Engineer: A leucine on a strand of our target, Ribosome association toxin RatA, sits against this nanobody's CDR1 and CDR2.

The target sequence is: MPQISRSALVPFSAQQMFELVNDVESYPAFLPGCSGTKIIERSDAHMMASVDVSKAGIRKTFVTRNQLVDFNAIEMQLVDGPFQKLVGGWKFIELDATACKIELNLDFEFTNGLVDAAFGKVFRDLTGNMVSAFTKRAKEIYEF

The starting nanobody is: EVQLVESGGGLVQAGGSLRLSCVASGITLGPSWNAWYRQPPGNERDWVATIYDDDTDYADSVKGRFTVSRDNAKNTLYLQMNSLEPEDTATYYCWDKHNRIWGQGTLVTVSS

A model of the two together, with the target as the first chain:
Amino acid sequence: MPQISRSALVPFSAQQMFELVNDVESYPAFLPGCSGTKIIERSDAHMMASVDVSKAGIRKTFVTRNQLVDFNAIEMQLVDGPFQKLVGGWKFIELDATACKIELNLDFEFTNGLVDAAFGKVFRDLTGNMVSAFTKRAKEIYEF
Amino acid sequence: EVQLVESGGGLVQAGGSLRLSCVASGITLGPSWNAWYRQPPGNERDWVATIYDDDTDYADSVKGRFTVSRDNAKNTLYLQMNSLEPEDTATYYCWDKHNRIWGQGTLVTVSS
């Protein structure tokens, strides 16, 4: 069962939204709590990237490997970070040529300790607001 | 002539309710993408709610208080607004994405 499950109806194509979410290098410009990103490895079918989370005195980095499925999905798996488990990803469900439903589902568990509780709050805030943040960003960069 | 015409706006006290209507003529609204937007005085137009087929979506500021619906037989989009707050004061517009047409708006004023 996912710990984060969010969705939105957006007036942009599945391809537009897929490409926005896959542009990981842009995240620090508009995602609150994301302070940096780095592409470690990229191909047509995969991306491995690090994400820096910095908020309220918390500073952590995690690395995911993302499987890219032709404008319909980004499937994420943990490579490194303060998690016992991080899996899930994005779906981009075409409604028509100019509209889609986007979904984020993440299932995660943190490593133990009191520091993990503080990171957990920051991570939940970041991921709980991602769908909303991407929807707002899409309206800023795409014309309709 | 193609039009979207909003109605149901007015002055209401905080905590009150209003139901807005948007009647379409010259086009068919459903089951496609329709939405409500609002423009607070002196501010940009903000998204409020969307309906596509049976799916609905809401801005965080109105979730749990507002409900969008559509009656295809009457070619009418509705916005039920409950637990109104002064920050909900705005001109409310309906929008049809397929035809790229806006209504003229209906003013909602929420007094404390």

How do they meet?

Analyst: Structures and outcomes alike are computed, not measured, and come from scoring the interface of predicted complexes. Numbering is sequential along each chain. In CDR1, W33 lies against target L9, V10, P11, L95 and A99. In CDR2, T50, D55 and D57 surround target L9, with D57 hydrogen-bonding to its backbone, while Y52 bonds to the backbone of target L95. In CDR3, W95 meets target F144, and K97 meets target P11 and T98.

Engineer: What does D55S/D57A do?

Analyst: Computed binding goes down sharply, and the mutant has no reliable pose. Both aspartates touch target L9 in the parent, and alanine cannot replace D57's bond to that backbone. That may be the cause, but the mutations aren't separated.

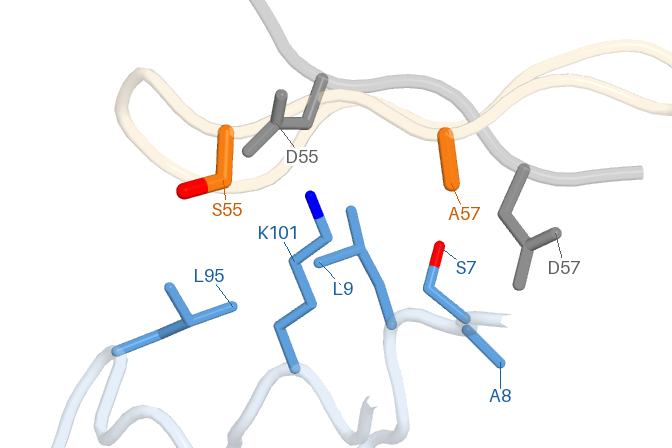
D55S/D57A near target S7, A8, L9 and K101, with old side chains gray, new ones orange and target residues blue. In every panel, a dashed line is a polar contact in that particular model; only those that persist from model to model count as bonds in the text.

Engineer: And W33V in CDR1?

Analyst: It is predicted to bind far more weakly. Tryptophan spans the target's nonpolar patch around V10, P11 and A99, whereas with valine no convincing complex forms. Valine may be too short.

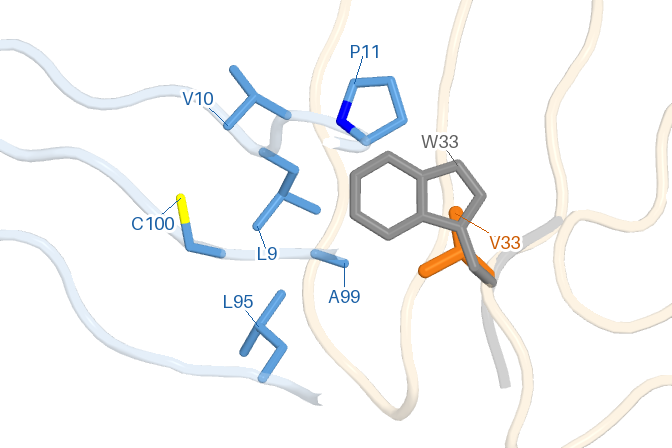
W33V overlaid on the parent's pose, beside target L9, V10, P11, L95 and A99.

Engineer: What about G30S/K97N?

Analyst: Predicted affinity increases, and this mutant becomes the parent. N97 keeps lysine's contact with target P11 and its hydrogen bonds to the backbone and side chain of target T98. Elsewhere, W33 gains a bond to target L9's backbone, and D55 a salt bridge with target K101. Position 30 has no steady contact either way, but neither mutation can be credited alone.

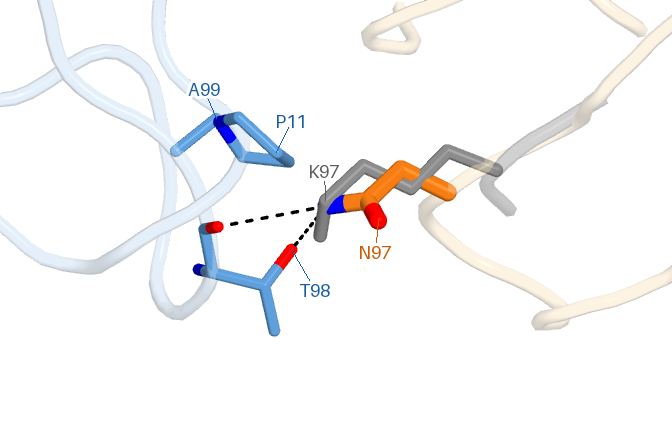
K97N beside target P11, T98 and A99.

Engineer: How does D55F/N97Y fare?

Analyst: It is far inferior by the score, with no dependable pose. Phenylalanine cannot form the salt bridge to target K101, and tyrosine may be too bulky for asparagine's place beside target T98.

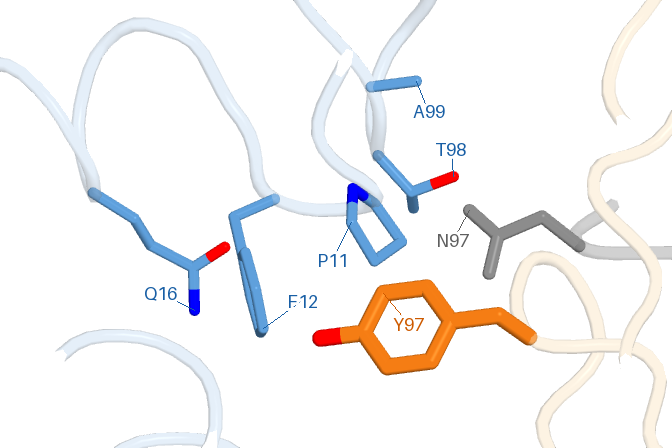
N97Y beside target P11, F12, T98 and A99.

Engineer: And T50L/N97V?

Analyst: The pair is predicted to impair binding severely, and its placement is uncertain. Valine's side chain cannot hydrogen-bond to target T98, while leucine may crowd the spot where T50 meets target L9.

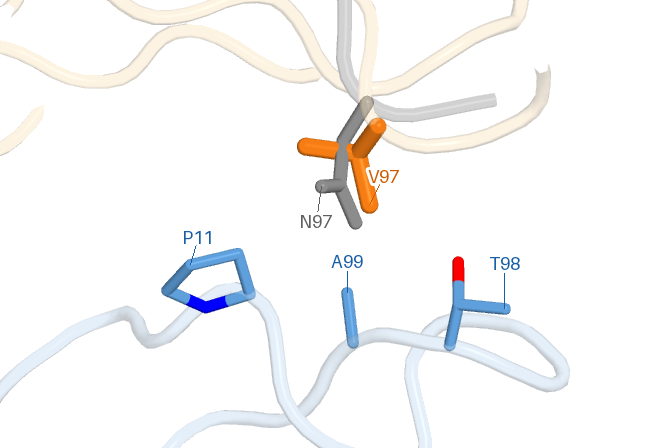
N97V beside target P11, T98 and A99.

Engineer: What happens with Y52H in CDR2?

Analyst: Predicted affinity decreases steeply. Histidine still rests against target L95 but loses the bond to its backbone, perhaps because it cannot reach as far as tyrosine's hydroxyl.

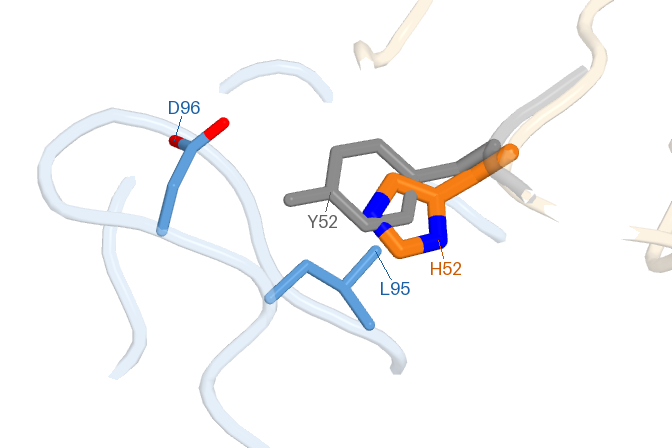
Y52H beside target L95 and D96.

Engineer: And W33L/H98K?

Analyst: Computed binding goes up, so both are carried forward. Leucine loses tryptophan's backbone bond but still covers target L9, V10, P11 and A99, suggesting that this patch needs no aromatic ring. Binder position 98, in CDR3, makes no lasting contact before or after. The contacts don't explain the gain.

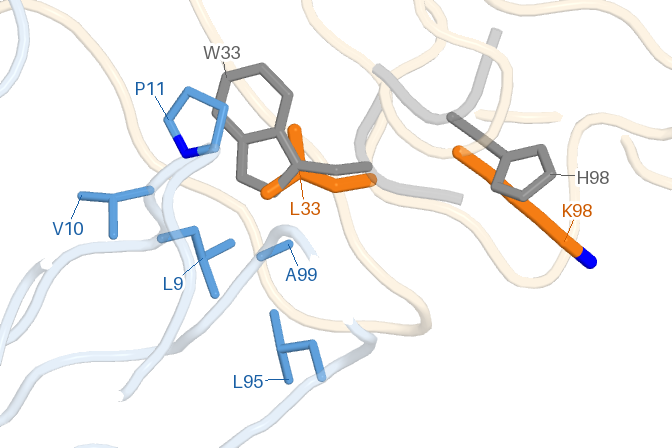
W33L/H98K with target L9, V10, P11, L95 and A99.

Engineer: What does D55Q do?

Analyst: It is predicted to bind more tightly and becomes the parent. Glutamine stays against target L9 but gives up the salt bridge to target K101, which therefore looks dispensable. L33 leaves target L9, while Y52 now touches and hydrogen-bonds to target D96. That adjustment may account for the gain.

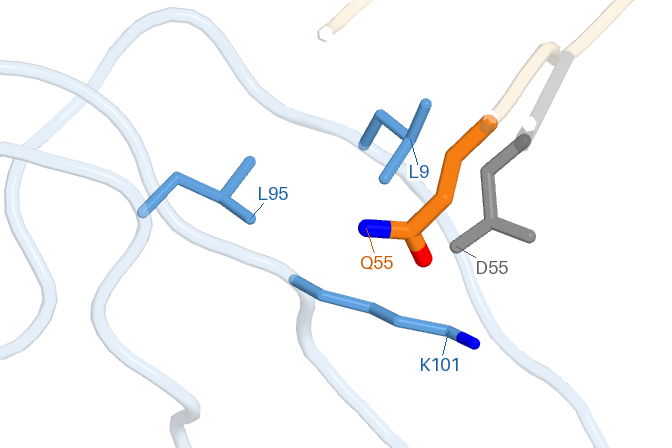
D55Q beside target L9, L95 and K101.

Engineer: How about T50L/D57V?

Analyst: Computed binding goes down heavily, and no trustworthy pose emerges. Both original residues contact target L9. Nonpolar replacements might seem to suit a leucine, but D57 also bonds to its backbone, which valine's side chain cannot do. T50L may contribute too.

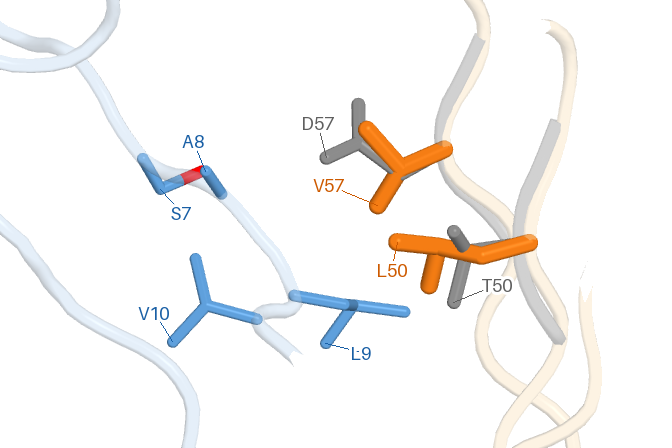
T50L/D57V overlaid on the parent's pose, beside target S7, A8, L9 and V10.

Engineer: And Y52H on the current parent?

Analyst: It is inferior by the score. Histidine keeps touching target L95 but loses the backbone bond and all contact with target D96. L33 also slips off target V10. A polar aromatic ring alone seems insufficient.

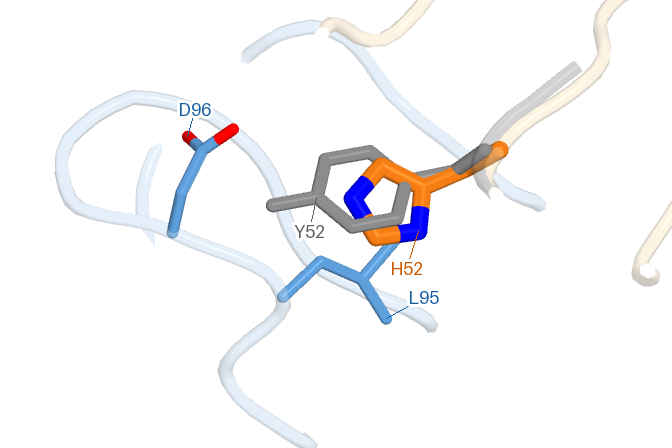
Y52H with target L95 and D96.

Engineer: What about D57I by itself?

Analyst: Predicted affinity decreases greatly, and the nanobody cannot be placed with confidence. Isoleucine offers target L9 a nonpolar surface but nothing to accept a hydrogen bond from its backbone. This lone mutation suggests that aspartate's bond anchors CDR2 to the strand.

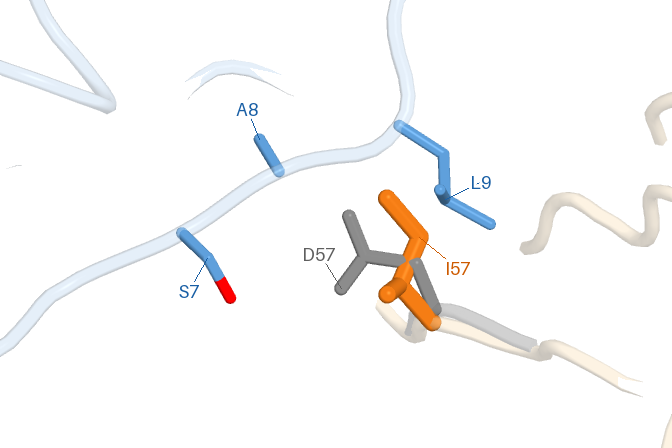
D57I overlaid on the parent's pose, beside target S7, A8 and L9.

Engineer: In CDR3, what does W95V/R100Y do?

Analyst: This mutant is predicted to bind much more weakly. In the parent, W95 lies against target F144 and R100 bonds to the backbone of target E143. Valine makes no steady contact, and tyrosine only grazes target T98, so both let go of the target's C-terminal end. L33 also loses target V10 and P11, and Y52 its bond to target D96.

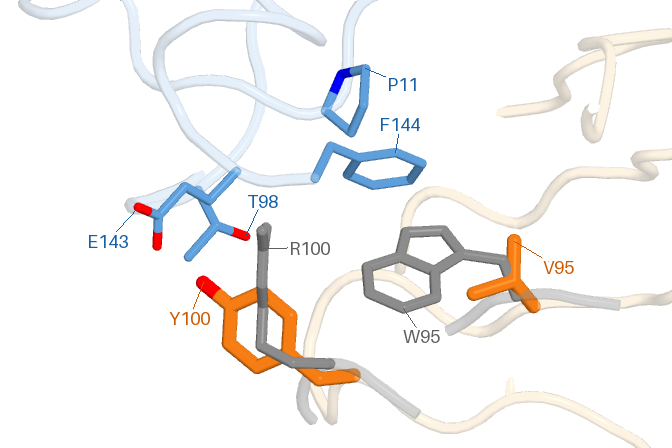
W95V/R100Y with target P11, T98, E143 and F144.

Engineer: And Y52S?

Analyst: Computed binding goes down a long way. Serine touches target L9 instead of L95 and D96, its hydroxyl presumably too close to the main chain to make tyrosine's bonds. L33 also loses target P11, and R100 its bond to target E143.

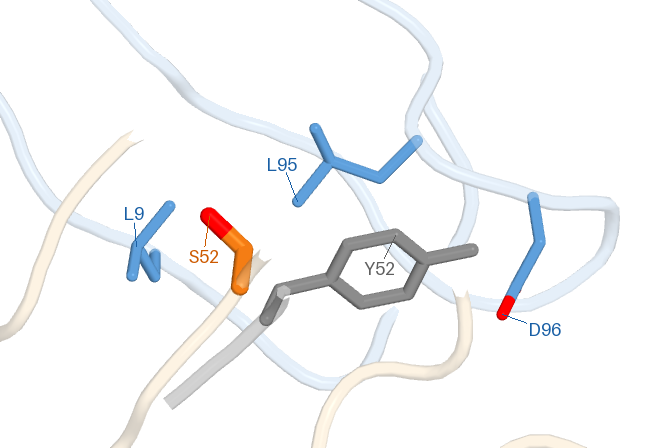
Y52S beside target L9, L95 and D96.

Engineer: How does W95M/N97L compare?

Analyst: By the score, it is greatly inferior. Methionine still meets target F144, and leucine touches target P11 and F144, but the hydrogen bonds to target T98 are gone. Framework Y37 loses target F144, L33 loses target A99, and Y52 no longer lies against target D96. Nonpolar contact may be a poor substitute for those bonds, though either mutation could be responsible.

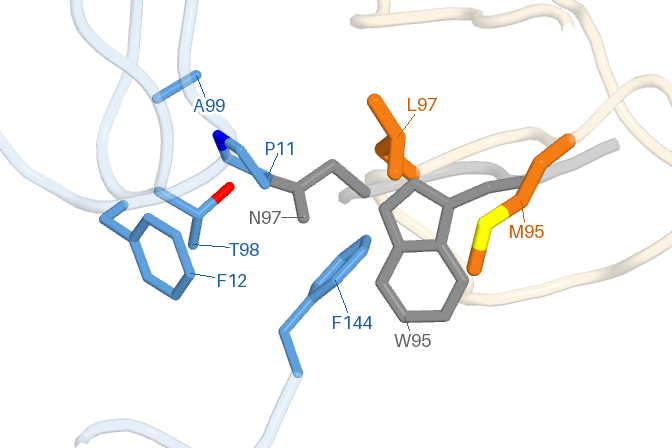
W95M/N97L with target P11, T98, A99 and F144.

Engineer: What if the side chain is removed, with Y52G?

Analyst: That is predicted to impair binding. Glycine gives up target L95 and D96 and merely brushes target L9, while R100 loses its bond to target E143. However, L33 regains target L9 and Q55 bonds to target S7, which may explain why the loss is milder than with serine.

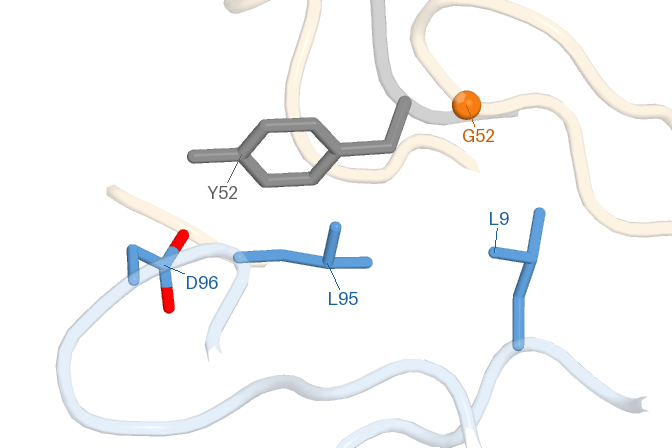
Y52G beside target L9, L95 and D96.

Engineer: And L33Y/D57R?

Analyst: Predicted affinity decreases drastically, with no settled pose. Arginine puts a long, positive hydrogen-bond donor where aspartate accepts a bond from target L9's backbone. Tyrosine brings a hydroxyl to leucine's nonpolar patch, but its share is unclear, since the larger tryptophan fits there.

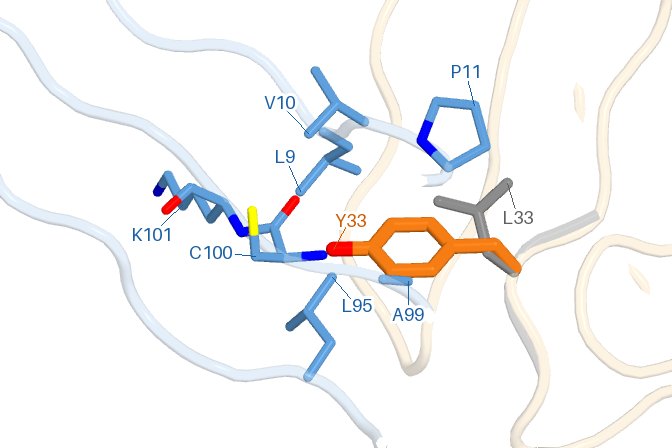
L33Y overlaid on the parent's pose, beside target L9, V10, P11 and A99.

Engineer: What does Y52M do?

Analyst: It is predicted to bind more weakly. Methionine touches target L95 and D96, as tyrosine does, but hydrogen-bonds to neither. This suggests that filling the space is only part of tyrosine's contribution.

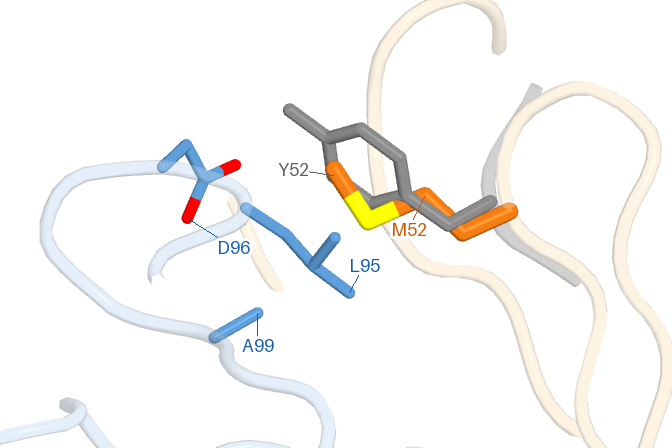
Y52M beside target L95, D96 and A99.

Engineer: And L33V/R100Y?

Analyst: Computed binding goes down sharply. Valine keeps target A99 but trades target V10 and P11 for L95, while tyrosine rests on target T98 in place of arginine's bond to target E143. N97 gains a bond to target D96, but Y52 loses that residue and Q55 loses target L9. Valine again looks too short, though R100Y may share the blame.

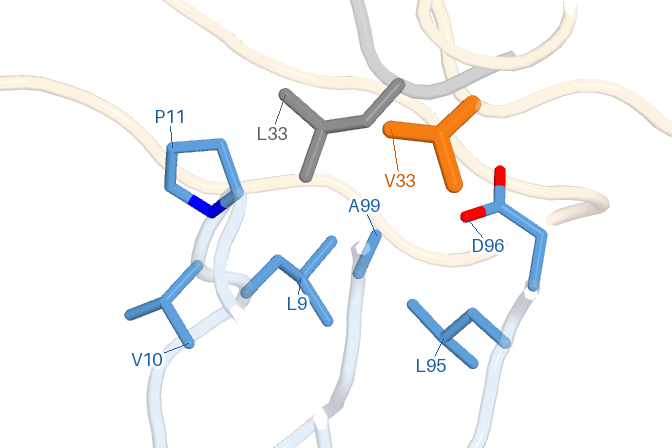
L33V beside target V10, P11, L95, D96 and A99.

Engineer: Which design is best overall?

Analyst: The one carrying G30S/W33L/D55Q/K97N/H98K. It is far superior to the start by the score, and its interface is predicted with confidence.

Its sequence is: EVQLVESGGGLVQAGGSLRLSCVASGITLSPSLNAWYRQPPGNERDWVATIYDDQTDYADSVKGRFTVSRDNAKNTLYLQMNSLEPEDTATYYCWDNKNRIWGQGTLVTVSS

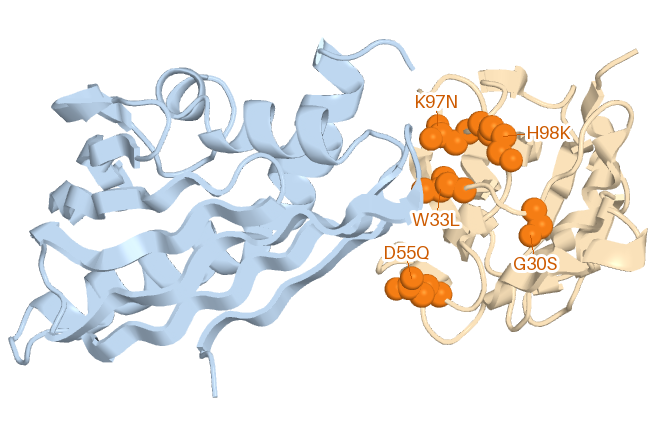
The whole final complex, with the target pale blue, the binder pale orange and side chains that differ from the start as orange spheres.

Engineer: So what does this target want from a binder?

Analyst: The predictions favor side chains that hydrogen-bond to its backbone around a nonpolar patch: aspartate at 57 for target L9, tyrosine at 52 for target L95, and a polar residue such as asparagine at 97 for target T98. Position 33 suits leucine or tryptophan, long enough to cover target V10, P11 and A99. Beside target L9, glutamine is preferred to aspartate at 55. The predictions also favor keeping T50 there, W95 with framework Y37 and W102 against target F144, and R100 bonded to target E143, although the evidence for positions 50, 95 and 100 comes only from paired mutations. They disfavor valine at 33, a nonpolar residue at 57, and replacements at 52 that lose tyrosine's bonds. Nonpolar or aromatic residues at 97 also look unfavorable, though they appear only alongside other mutations.